The surface this nanobody covers combines a run of β strands, the helices on either side of them and several connecting loops. It belongs to an acetyltransferase from Cyanobacteriota, annotated as a ribosomal protein N-acetylase, and the sequence shown may be one domain of that protein.

Target sequence: MRESEALRLQLRQFVAREIETPRLQLRQFKPDDAKELHRIYSHPDSLKYMSNEKPLLWEQTRAVIDSFTEHWKNHNFGVWAIVYKNNQTLIGHCGLKFLANTTEIQIGYLLFKSYWSIGLGTEAASAVLKYGFEIAQLEKIVAIAKPENIASRRVMEKIGMKYEKEAHYYDNDVVYYSIGREAYQLESMRLRFATQKANISSSIPLFLCLG

Starting nanobody sequence: QVQLQESGGGLVQPGGSLRLSCAASGFPISRNVMYWVRQAPEKGLEWVSTITRDDGITYYKDSVKGRFTVSRDNAKNTLYLQMNSLKPEDAAQYYCAKLQVEFGPNIQSFSLKLYRGQGTQVTVSS

The two are predicted to dock like this:
């Protein structure tokens, strides 16, 4: 007796907390990640993207991993460790958290600087958006950036988010971008049609998942 | 949701004792580094004590060593601060706290904030 499609989707919604991309594995943090994460947080290149001007203490790094793990116990979304497949190295994290003290869900990431400018932030964030809409069934995901941070705004646009408003968060004036489930579904349908057109020349049928 | 509620403060004479409690909900204190901090008038937030996760190793500000003891009851999810030999300079609003992980003002940013309850007032006067 084969497993039904509905049962497989339900199992993925409750237990599937890993994401695979072409170059990345996004997985749950483990206690053993503390050593490599501490090295990332302690590096001078990372400090300027963190609110902490000094390196974290070892216990603080372990506390971060505990915080990520605890969030997953209470919600069906959270923060993933990012592993670069080529060398199996932990290179940062990407995920979904509440925006400040609101009920809105913010996407954010941190990558070790040697992995910047080769599209890995966009690759991770795109995969997290897919999880958020398809598995966690979120209605809206948001991102913010300081207006002058052109690189952040470009990533937000590349993953399909649109400018919505100006706002004030984390003691800063920011631009606020968002993407809703409907807009995500339209973009997902566009990609399936583009893939189907490419596959016509190869005669590979496109599989459709029923929700 | 994470919540911390301090209690047990009050008025005490110099040399007296108080035991502060911090009831936590929404997370297990045994899996978190927990802090006691205080804020006196005209001073910023001051670190008092730390208890580590799992092993429960304790650290104290020099001026309170030997007088204050941090402990926890994992079954009640409650943190304690036993304060003995209280001095006028110990008068402050006392908070228990944990680190809160936040994204920041950009899509690539990260911060740690100290999340604390509303606090409990300790007053030391003759």
């Amino acid at each position: 007796m084969r497993e039904s499609e509905a049962l497989r989707l339900q199992l993925r919604q409750f237990v599937a907390r890993e994401i695979e991309t072409p170059r990345l594995q996004l997985r749950q943090f483990k206690p053993d990640d503390a050593k490599e994460l501490h090295r990332i947080y302690s590096h001078p290149d990372s400090l300027k993207y963190m609110s902490n001007e000094k390196p974290l203490l070892w216990e603080q790094t372990r506390a971060v991993i505990d915080s990520f793990t605890e969030h997953w116990k209470n919600h069906n979304f959270g923060v993933w460790a990012i592993v670069y497949k080529n060398n199996q190295t932990l290179i940062g994290h990407c995920g979904l958290k509440f925006l400040a003290n609101t009920t809105e869900i913010q996407i954010g990431y941190l990558l070790f600087k040697s992995y910047w400018s080769i599209g890995l932030g966009t690759e991770a964030a795109s995969a997290v958006l897919k999880y958020g809409f398809e598995i966690a069934q979120l209605e809206k995901i948001v991102a913010i950036a300081k207006p002058e941070n052109i690189a952040s705004r470009r990533v937000m646009e590349k993953i399909g988010m649109k400018y919505e408003k100006e706002a004030h968060y984390y003691d800063n004036d920011v631009v606020y971008y968002s993407i809703g489930r409907e807009a995500y579904q339209l973009e997902s349908m566009r990609l399936r049609f583009a893939t189907q057109k490419a596959n016509i020349s190869s005669s590979i049928p496109l599989f459709l998942c029923l929700g | 949701q994470v919540q911390l509620q301090e209690s047990g403060g009050g008025l005490v004479q110099p040399g007296g004792s108080l035991r502060l409690s911090c009831a936590a909900s929404g997370f297990p204190i045994s899996r978190n580094v927990m802090y006691w901090v205080r804020q006196a008038p005209e001073k910023g937030l001051e670190w008092v004590s730390t208890i580590t996760r799992d092993d429960g190793i304790t650290y104290y500000k020099d001026s309170v060593k030997g007088r204050f003891t941090v402990s926890r009851d994992n079954a009640k999810n409650t943190l304690y601060l036993q304060m003995n030999s209280l001095k006028p300079e110990d008068a402050a609003q006392y908070y228990c706290a944990k680190l809160q992980v936040e994204f920041g003002p950009n899509i690539q940013s990260f911060s740690l904030k100290l999340y604390r309850g509303q606090g409990t007032q300790v007053t030391v006067s003759s």

The structures and binding effects described here may well be realistic, but all are computed and none has been measured. Residues are numbered sequentially along each chain, without an antibody numbering scheme. Each step makes one or more swaps in the parent, meaning the best design so far. Swaps are always in the binder, and target residues are identified as such.

In the starting model, most contacts come from the binder's CDR3 loop, which lies along the target's strands and reaches the neighboring helices and loops. CDR2 adds a salt bridge to a helix.

How does the starting design respond to D54E+I107Y? Binder D54, in CDR2, has no lasting contact with the target. Binder I107, in CDR3, nestles among target I107, Y109, S152, V155 and M156, and its backbone hydrogen-bonds to the backbones of target Y109 and I144.

The pair is predicted to be strongly deleterious, and the parent is kept. The variant cannot be placed reliably on the target. A large ring with a polar tip plausibly fits poorly in this mostly hydrophobic pocket, although the step does not separate the two swaps.

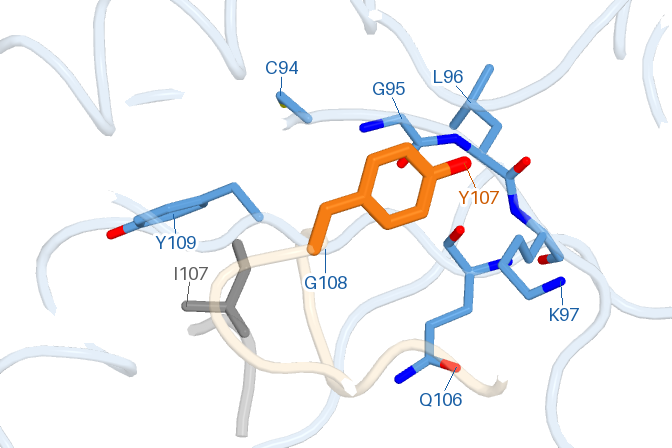
The I107Y variant is laid onto the parent's pose near target C94, G95, L96, K97, Q106, G108 and Y109, with the old side chain gray, the new one orange and target residues blue. Throughout, dashed lines are the polar contacts of just the one model drawn; the discussion ignores those that don't recur across predictions.

What does I107A do on its own? It replaces the same binder isoleucine, which rests against target residues including Y109, V155 and M156.

This variant ranks far worse than the parent and is dropped. Its binding mode is uncertain. Alanine can make the same backbone hydrogen bonds, so the likely loss is the side chain's hydrophobic bulk. Together with the tyrosine variant, this suggests a pocket suited to a medium-sized aliphatic group.

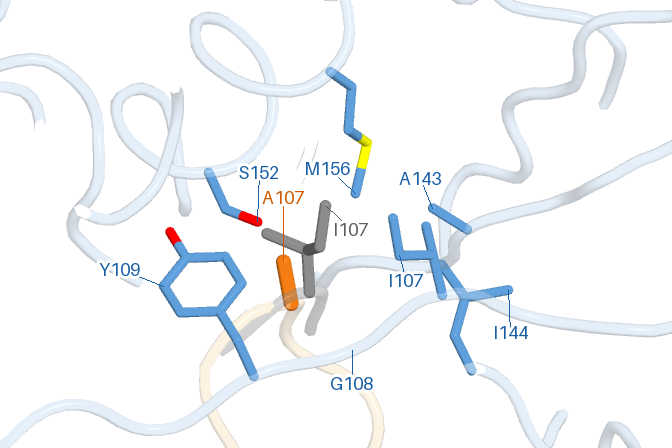
I107A is shown with target I107, G108, Y109, A143, I144, S152 and M156.

Where does P105Y rank? Binder P105, in CDR3, touches target K146 and N172 and takes part in main-chain hydrogen bonding with target A145 and K146.

It ranks worse, so proline stays. The model offers no dependable arrangement from which to read the tyrosine's contacts. Proline restricts the backbone and may hold this turn in shape for its hydrogen bonds, whereas tyrosine allows more motion and needs more room.

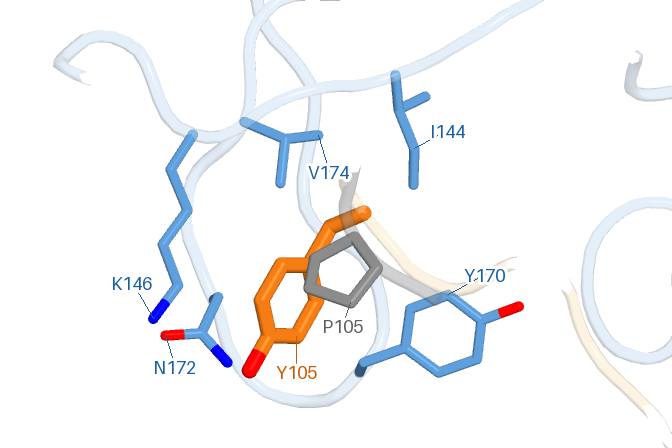
P105Y appears beside target I144, K146, Y170, N172 and V174.

What follows from S109R? This CDR3 serine pairs with target Y109 through backbone-to-backbone hydrogen bonding.

The swap is predicted to destabilize the complex and is not kept. Where the variant would sit is unclear. A backbone contact can still constrain the side chain: with the two main chains so close, there may be little space for a long, charged arginine.

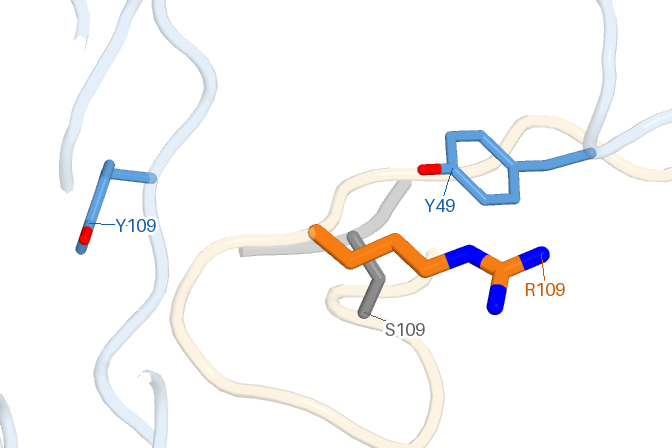
S109R is drawn with target Y49 and Y109.

How does R53Y+G104M compare with the parent? Binder R53, in CDR2, lies against target D66 and forms a salt bridge with it, but is also near the like charge of target R62. Binder G104, in CDR3, hydrogen-bonds through its backbone to target Q106.

Together the swaps are predicted to destabilize the complex greatly, and both are discarded. No trustworthy pose emerges. Tyrosine cannot form the salt bridge, and methionine adds bulk where there was no side chain, so either or both could be responsible.

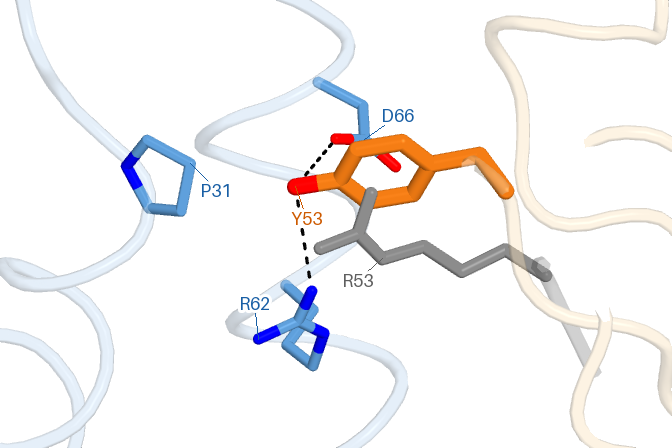
R53Y is shown near target P31, R62 and D66.

What is the effect of F103R? The binder's CDR3 phenylalanine lies across the strands, contacting target V79, G95, L96, K97, Q106, I107 and G108.

Arginine here is predicted to be highly deleterious, and the parent stands. The variant has no well-defined position on the target. Target G95 and G108 probably leave a flat hollow that suits an aromatic ring, whereas arginine would bring a partly buried positive charge close to target K97.

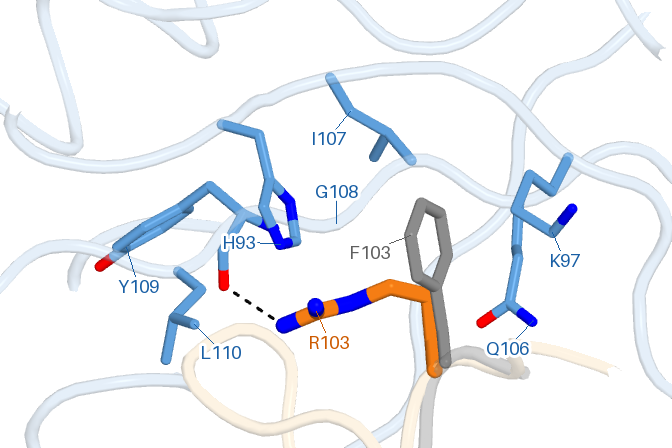
F103R is pictured among target H93, K97, Q106, I107, G108, Y109 and L110.

How does G104I fare as a single swap? The binder glycine's contact is its backbone hydrogen bond to target Q106.

The variant ranks worse and is set aside. Its contacts cannot be assigned with confidence. Glycine fits tight spaces and adopts backbone angles that other residues resist, and either property could explain why both variants with a side chain here rank below the parent.

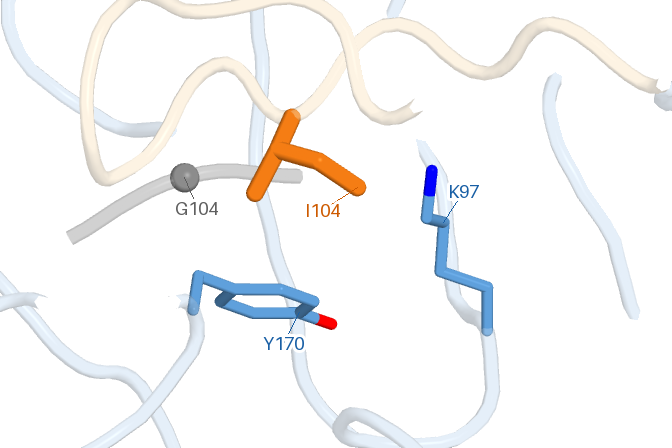
G104I is shown with target K97 and Y170.

What happens with G26T? Binder G26 sits in CDR1 and makes no consistent contact with the target.

The swap is predicted to be beneficial, and this variant becomes the parent. T26 has no consistent target contact either, and elsewhere binder R53 loses its salt bridge to target D66. The contacts do not explain the gain, though an indirect effect on loop shape is possible.

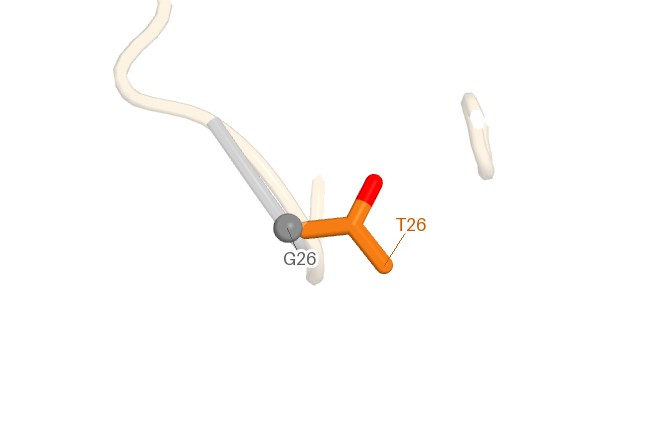
G26T is shown with the old binder laid onto the new pose and no target residue close enough to draw.

How does the complex take S111Y? Binder S111, in CDR3, only grazes target S51.

The change is predicted to be neutral, so serine remains. Tyrosine rests against target S51 and Y170. Binder Q1 and V101 gain contacts with target N101 and K97, respectively, and binder E102 gains a hydrogen bond to target Y170. Meanwhile binder V101, N106 and I107 lose their respective contacts with target S67, A145 and A143. The gains and losses may simply cancel.

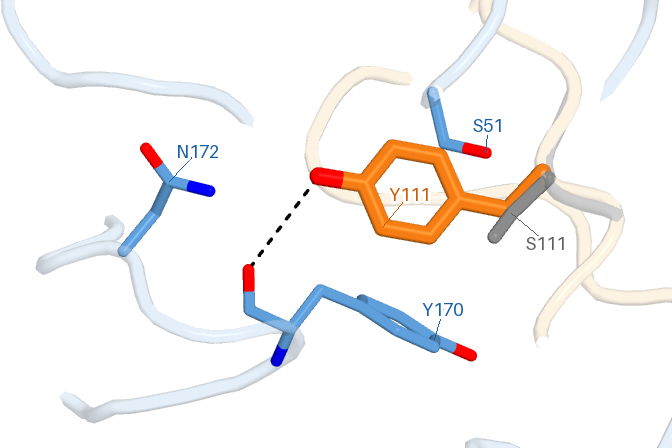
S111Y appears with target S51, Y170 and N172.

What comes of the CDR2 pair R53G+D54T? In the current parent, binder R53 leans on target E70 and forms a salt bridge with it, while binder D54 has no regular partner on the target.

The pair is predicted to stabilize the complex, and both swaps join G26T in the parent. G53 just brushes target E70, while T54 hydrogen-bonds to that glutamate through backbone and side chain and touches target K73. Binder D55 gains a salt bridge to target K73, and binder Y35 meets target A63. Contacts of binder L99 with target Q60 and of binder V101 with target S67 are lost.

Glycine may let the loop settle against the helix, and threonine replaces a negative charge near target E70 with a hydrogen-bond donor. Neither swap is tested alone, so the credit belongs to the pair.

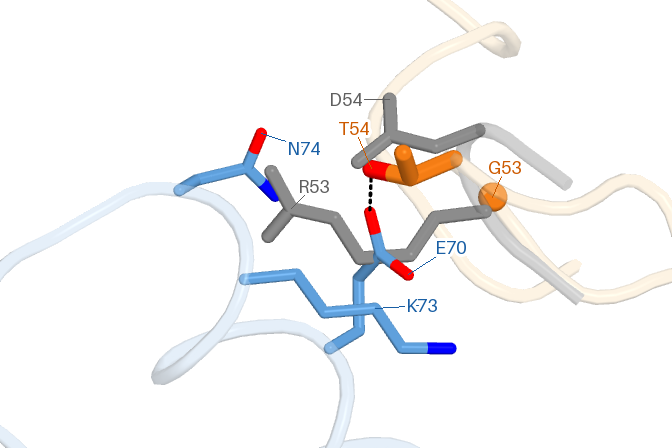
R53G+D54T is shown by target E70, K73 and N74, with the old binder laid onto the new pose.

Does R31T change the ranking? Binder R31, in CDR1, rests against target N74.

The variant ranks about level with the parent and is not carried forward. Threonine touches the same asparagine, which suggests that this contact needs neither the length nor the charge of arginine.

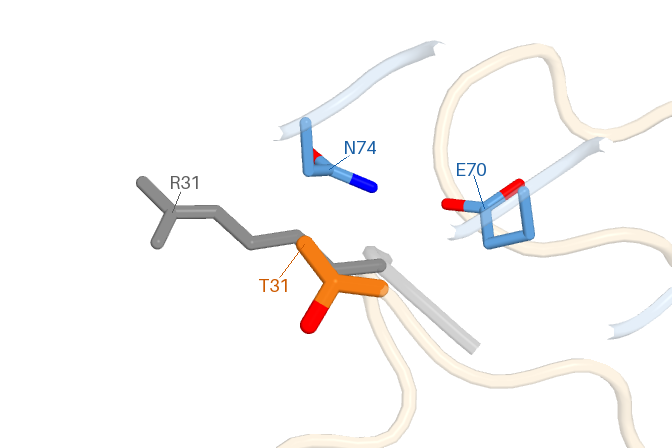
R31T is drawn next to target E70 and N74.

What does L112N bring? This CDR3 leucine contacts target L56, Q60 and V64.

The swap is predicted to be neutral, and the parent is unchanged. Asparagine keeps the contact with target L56, gives up target Q60 and V64, and hydrogen-bonds to target N52. The new polar interaction may roughly repay the lost packing.

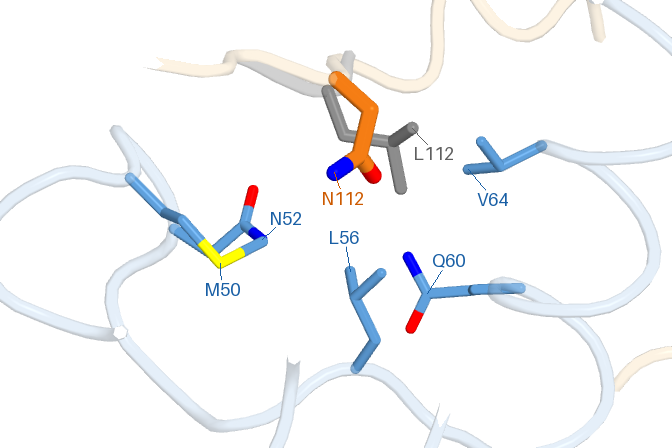
L112N is shown among target M50, N52, L56, Q60 and V64.

How does F103R behave now that the parent carries G26T+R53G+D54T? Binder F103 still covers target V79, G95, L96, K97, Q106, I107 and G108.

Once more the variant ranks far worse, and phenylalanine is retained. Again the model settles on no reliable complex. The remodelled CDR2 contacts apparently cannot make up for putting a charge in place of the ring on the strands.

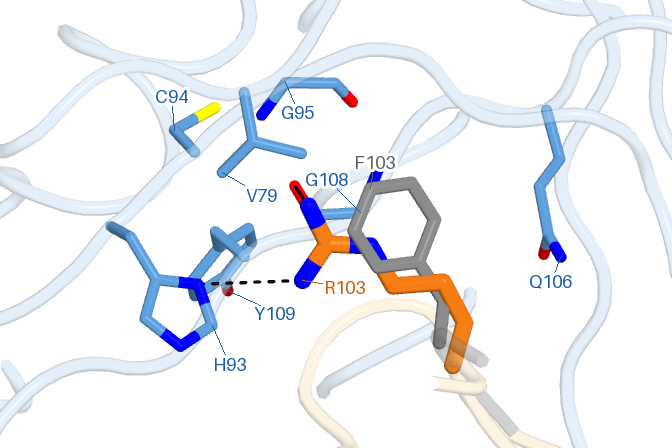
F103R is seen with target V79, H93, C94, G95, Q106, G108 and Y109.

Where does Q108I leave the design? Binder Q108, in CDR3, lies against target Y109, L110 and W116, and hydrogen-bonds to target W116 and the backbone of target L111.

It ranks essentially the same, so glutamine stays. Isoleucine still touches target Y109 and W116 but loses target L110 and the hydrogen bonds. Hydrophobic contact with the aromatic rings may compensate, or those bonds may offer little advantage over bonds to water.

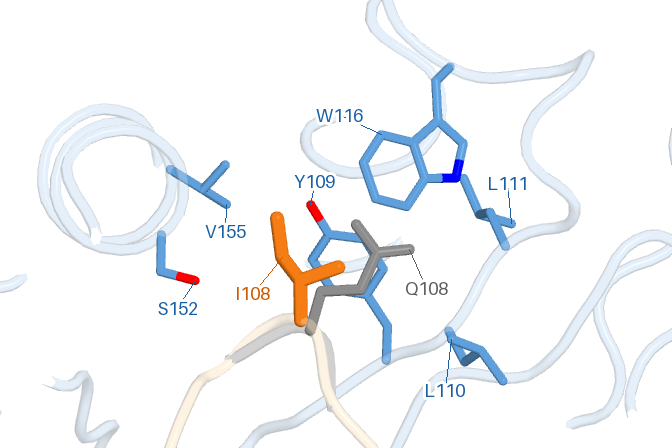
Q108I is pictured with target Y109, L110, L111, W116, S152 and V155.

What about L112V? The binder's leucine is still in place, touching target L56, Q60 and V64.

Valine is predicted to be beneficial and enters the parent. It keeps target L56 and V64 while losing target Q60. Asparagine also lost that glutamine contact without ranking better, so the loss alone is an unlikely explanation. A compact side chain that stays hydrophobic may fit this patch better, though the contacts do not settle the matter.

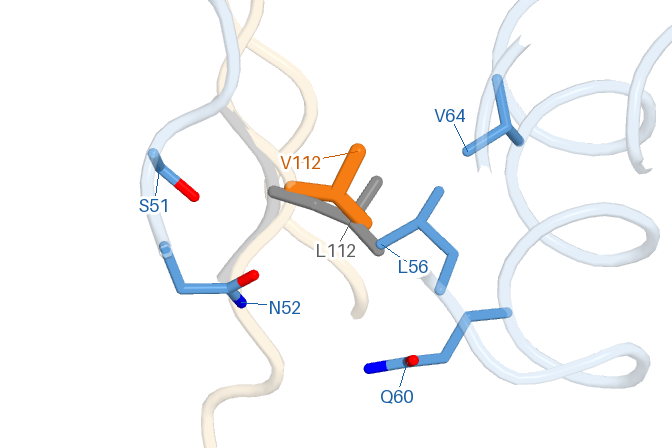
L112V appears alongside target S51, N52, L56, Q60 and V64.

What is predicted for G53F? In this parent, the CDR2 glycine hydrogen-bonds through its backbone to target E70.

The swap is predicted to be deleterious, and glycine is kept. Phenylalanine lies against target D66 and E70 without that hydrogen bond, and binder V101 loses contact with target F68. An aromatic ring is probably a poor partner for this acidic stretch of helix, a reading consistent with the earlier pair containing R53Y.

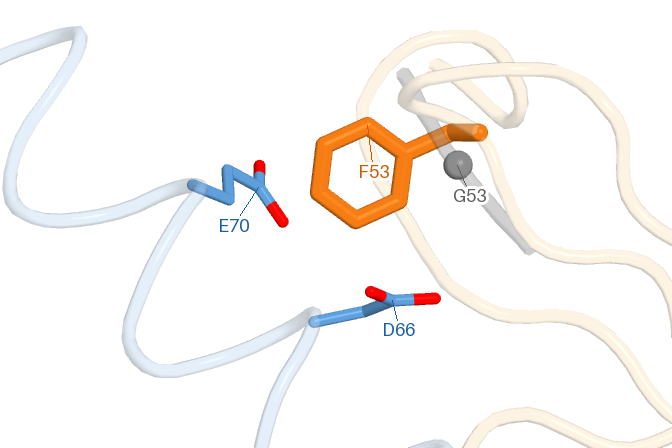
G53F is shown beside target D66 and E70, with the old binder laid onto the new pose.

How does L114E turn out? Binder L114, toward the end of CDR3, has no persistent contact with the target.

The variant ranks better and becomes the parent. Glutamate hydrogen-bonds to target Q60. Binder V33, T52 and Y59 gain contacts with target A63, D66 and R62, respectively, while binder V33, T54 and V101 lose those with target E70, K73 and V64. Giving this position a polar partner probably helps, and the shifted contacts along the helix may contribute too.

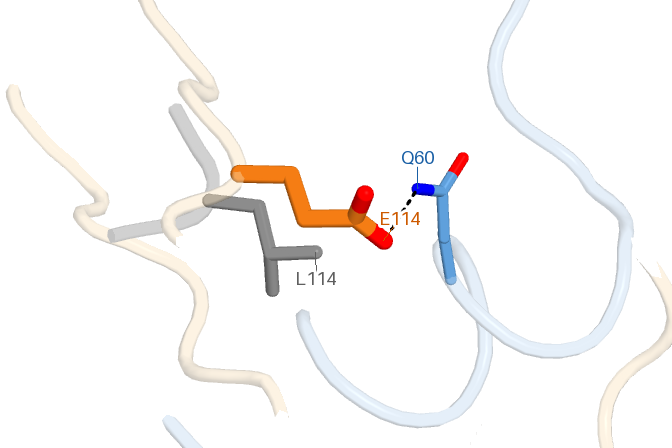
L114E is drawn with target Q60.

The best design overall carries G26T+R53G+D54T+L112V+L114E. It ranks far better than the start, and its interface is predicted with confidence.

Final nanobody sequence: QVQLQESGGGLVQPGGSLRLSCAASTFPISRNVMYWVRQAPEKGLEWVSTITGTDGITYYKDSVKGRFTVSRDNAKNTLYLQMNSLKPEDAAQYYCAKLQVEFGPNIQSFSVKEYRGQGTQVTVSS

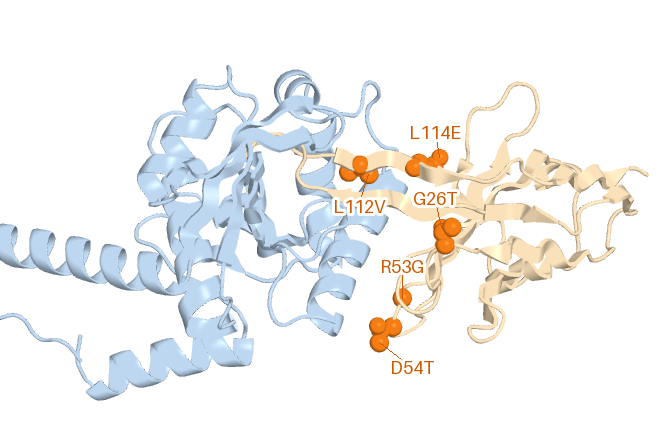
The whole final complex is shown with the target pale blue, the binder pale orange and the side chains that differ from the start as orange spheres.

Against this target, the predictions favor an interface carried by CDR3, with an aromatic ring at binder F103 lying over target G95 and G108, and a medium-sized aliphatic group at binder I107 beside target V155 and M156. Around them, they favor glycine at binder position 104, proline at 105 and a small serine at 109, where the backbone hydrogen-bonds to the target. Binder F110 also makes broad modelled contact, including with target Y41, M50 and F68, though no step tests it.

Along the helix that includes target Q60 and E70, the predictions favor a compact hydrophobic valine at binder position 112, a hydrogen-bonding glutamate at 114, and glycine with threonine at 53 and 54. They also favor threonine at binder position 26, for no evident reason at the interface, while positions 31, 108 and 111 tolerate the swaps tried without gaining from them. On this evidence, the things to avoid in the binder are a positive charge at 103, a much smaller or probably a much larger side chain at 107, added bulk at 104, 105 or 109, and an aromatic ring at 53.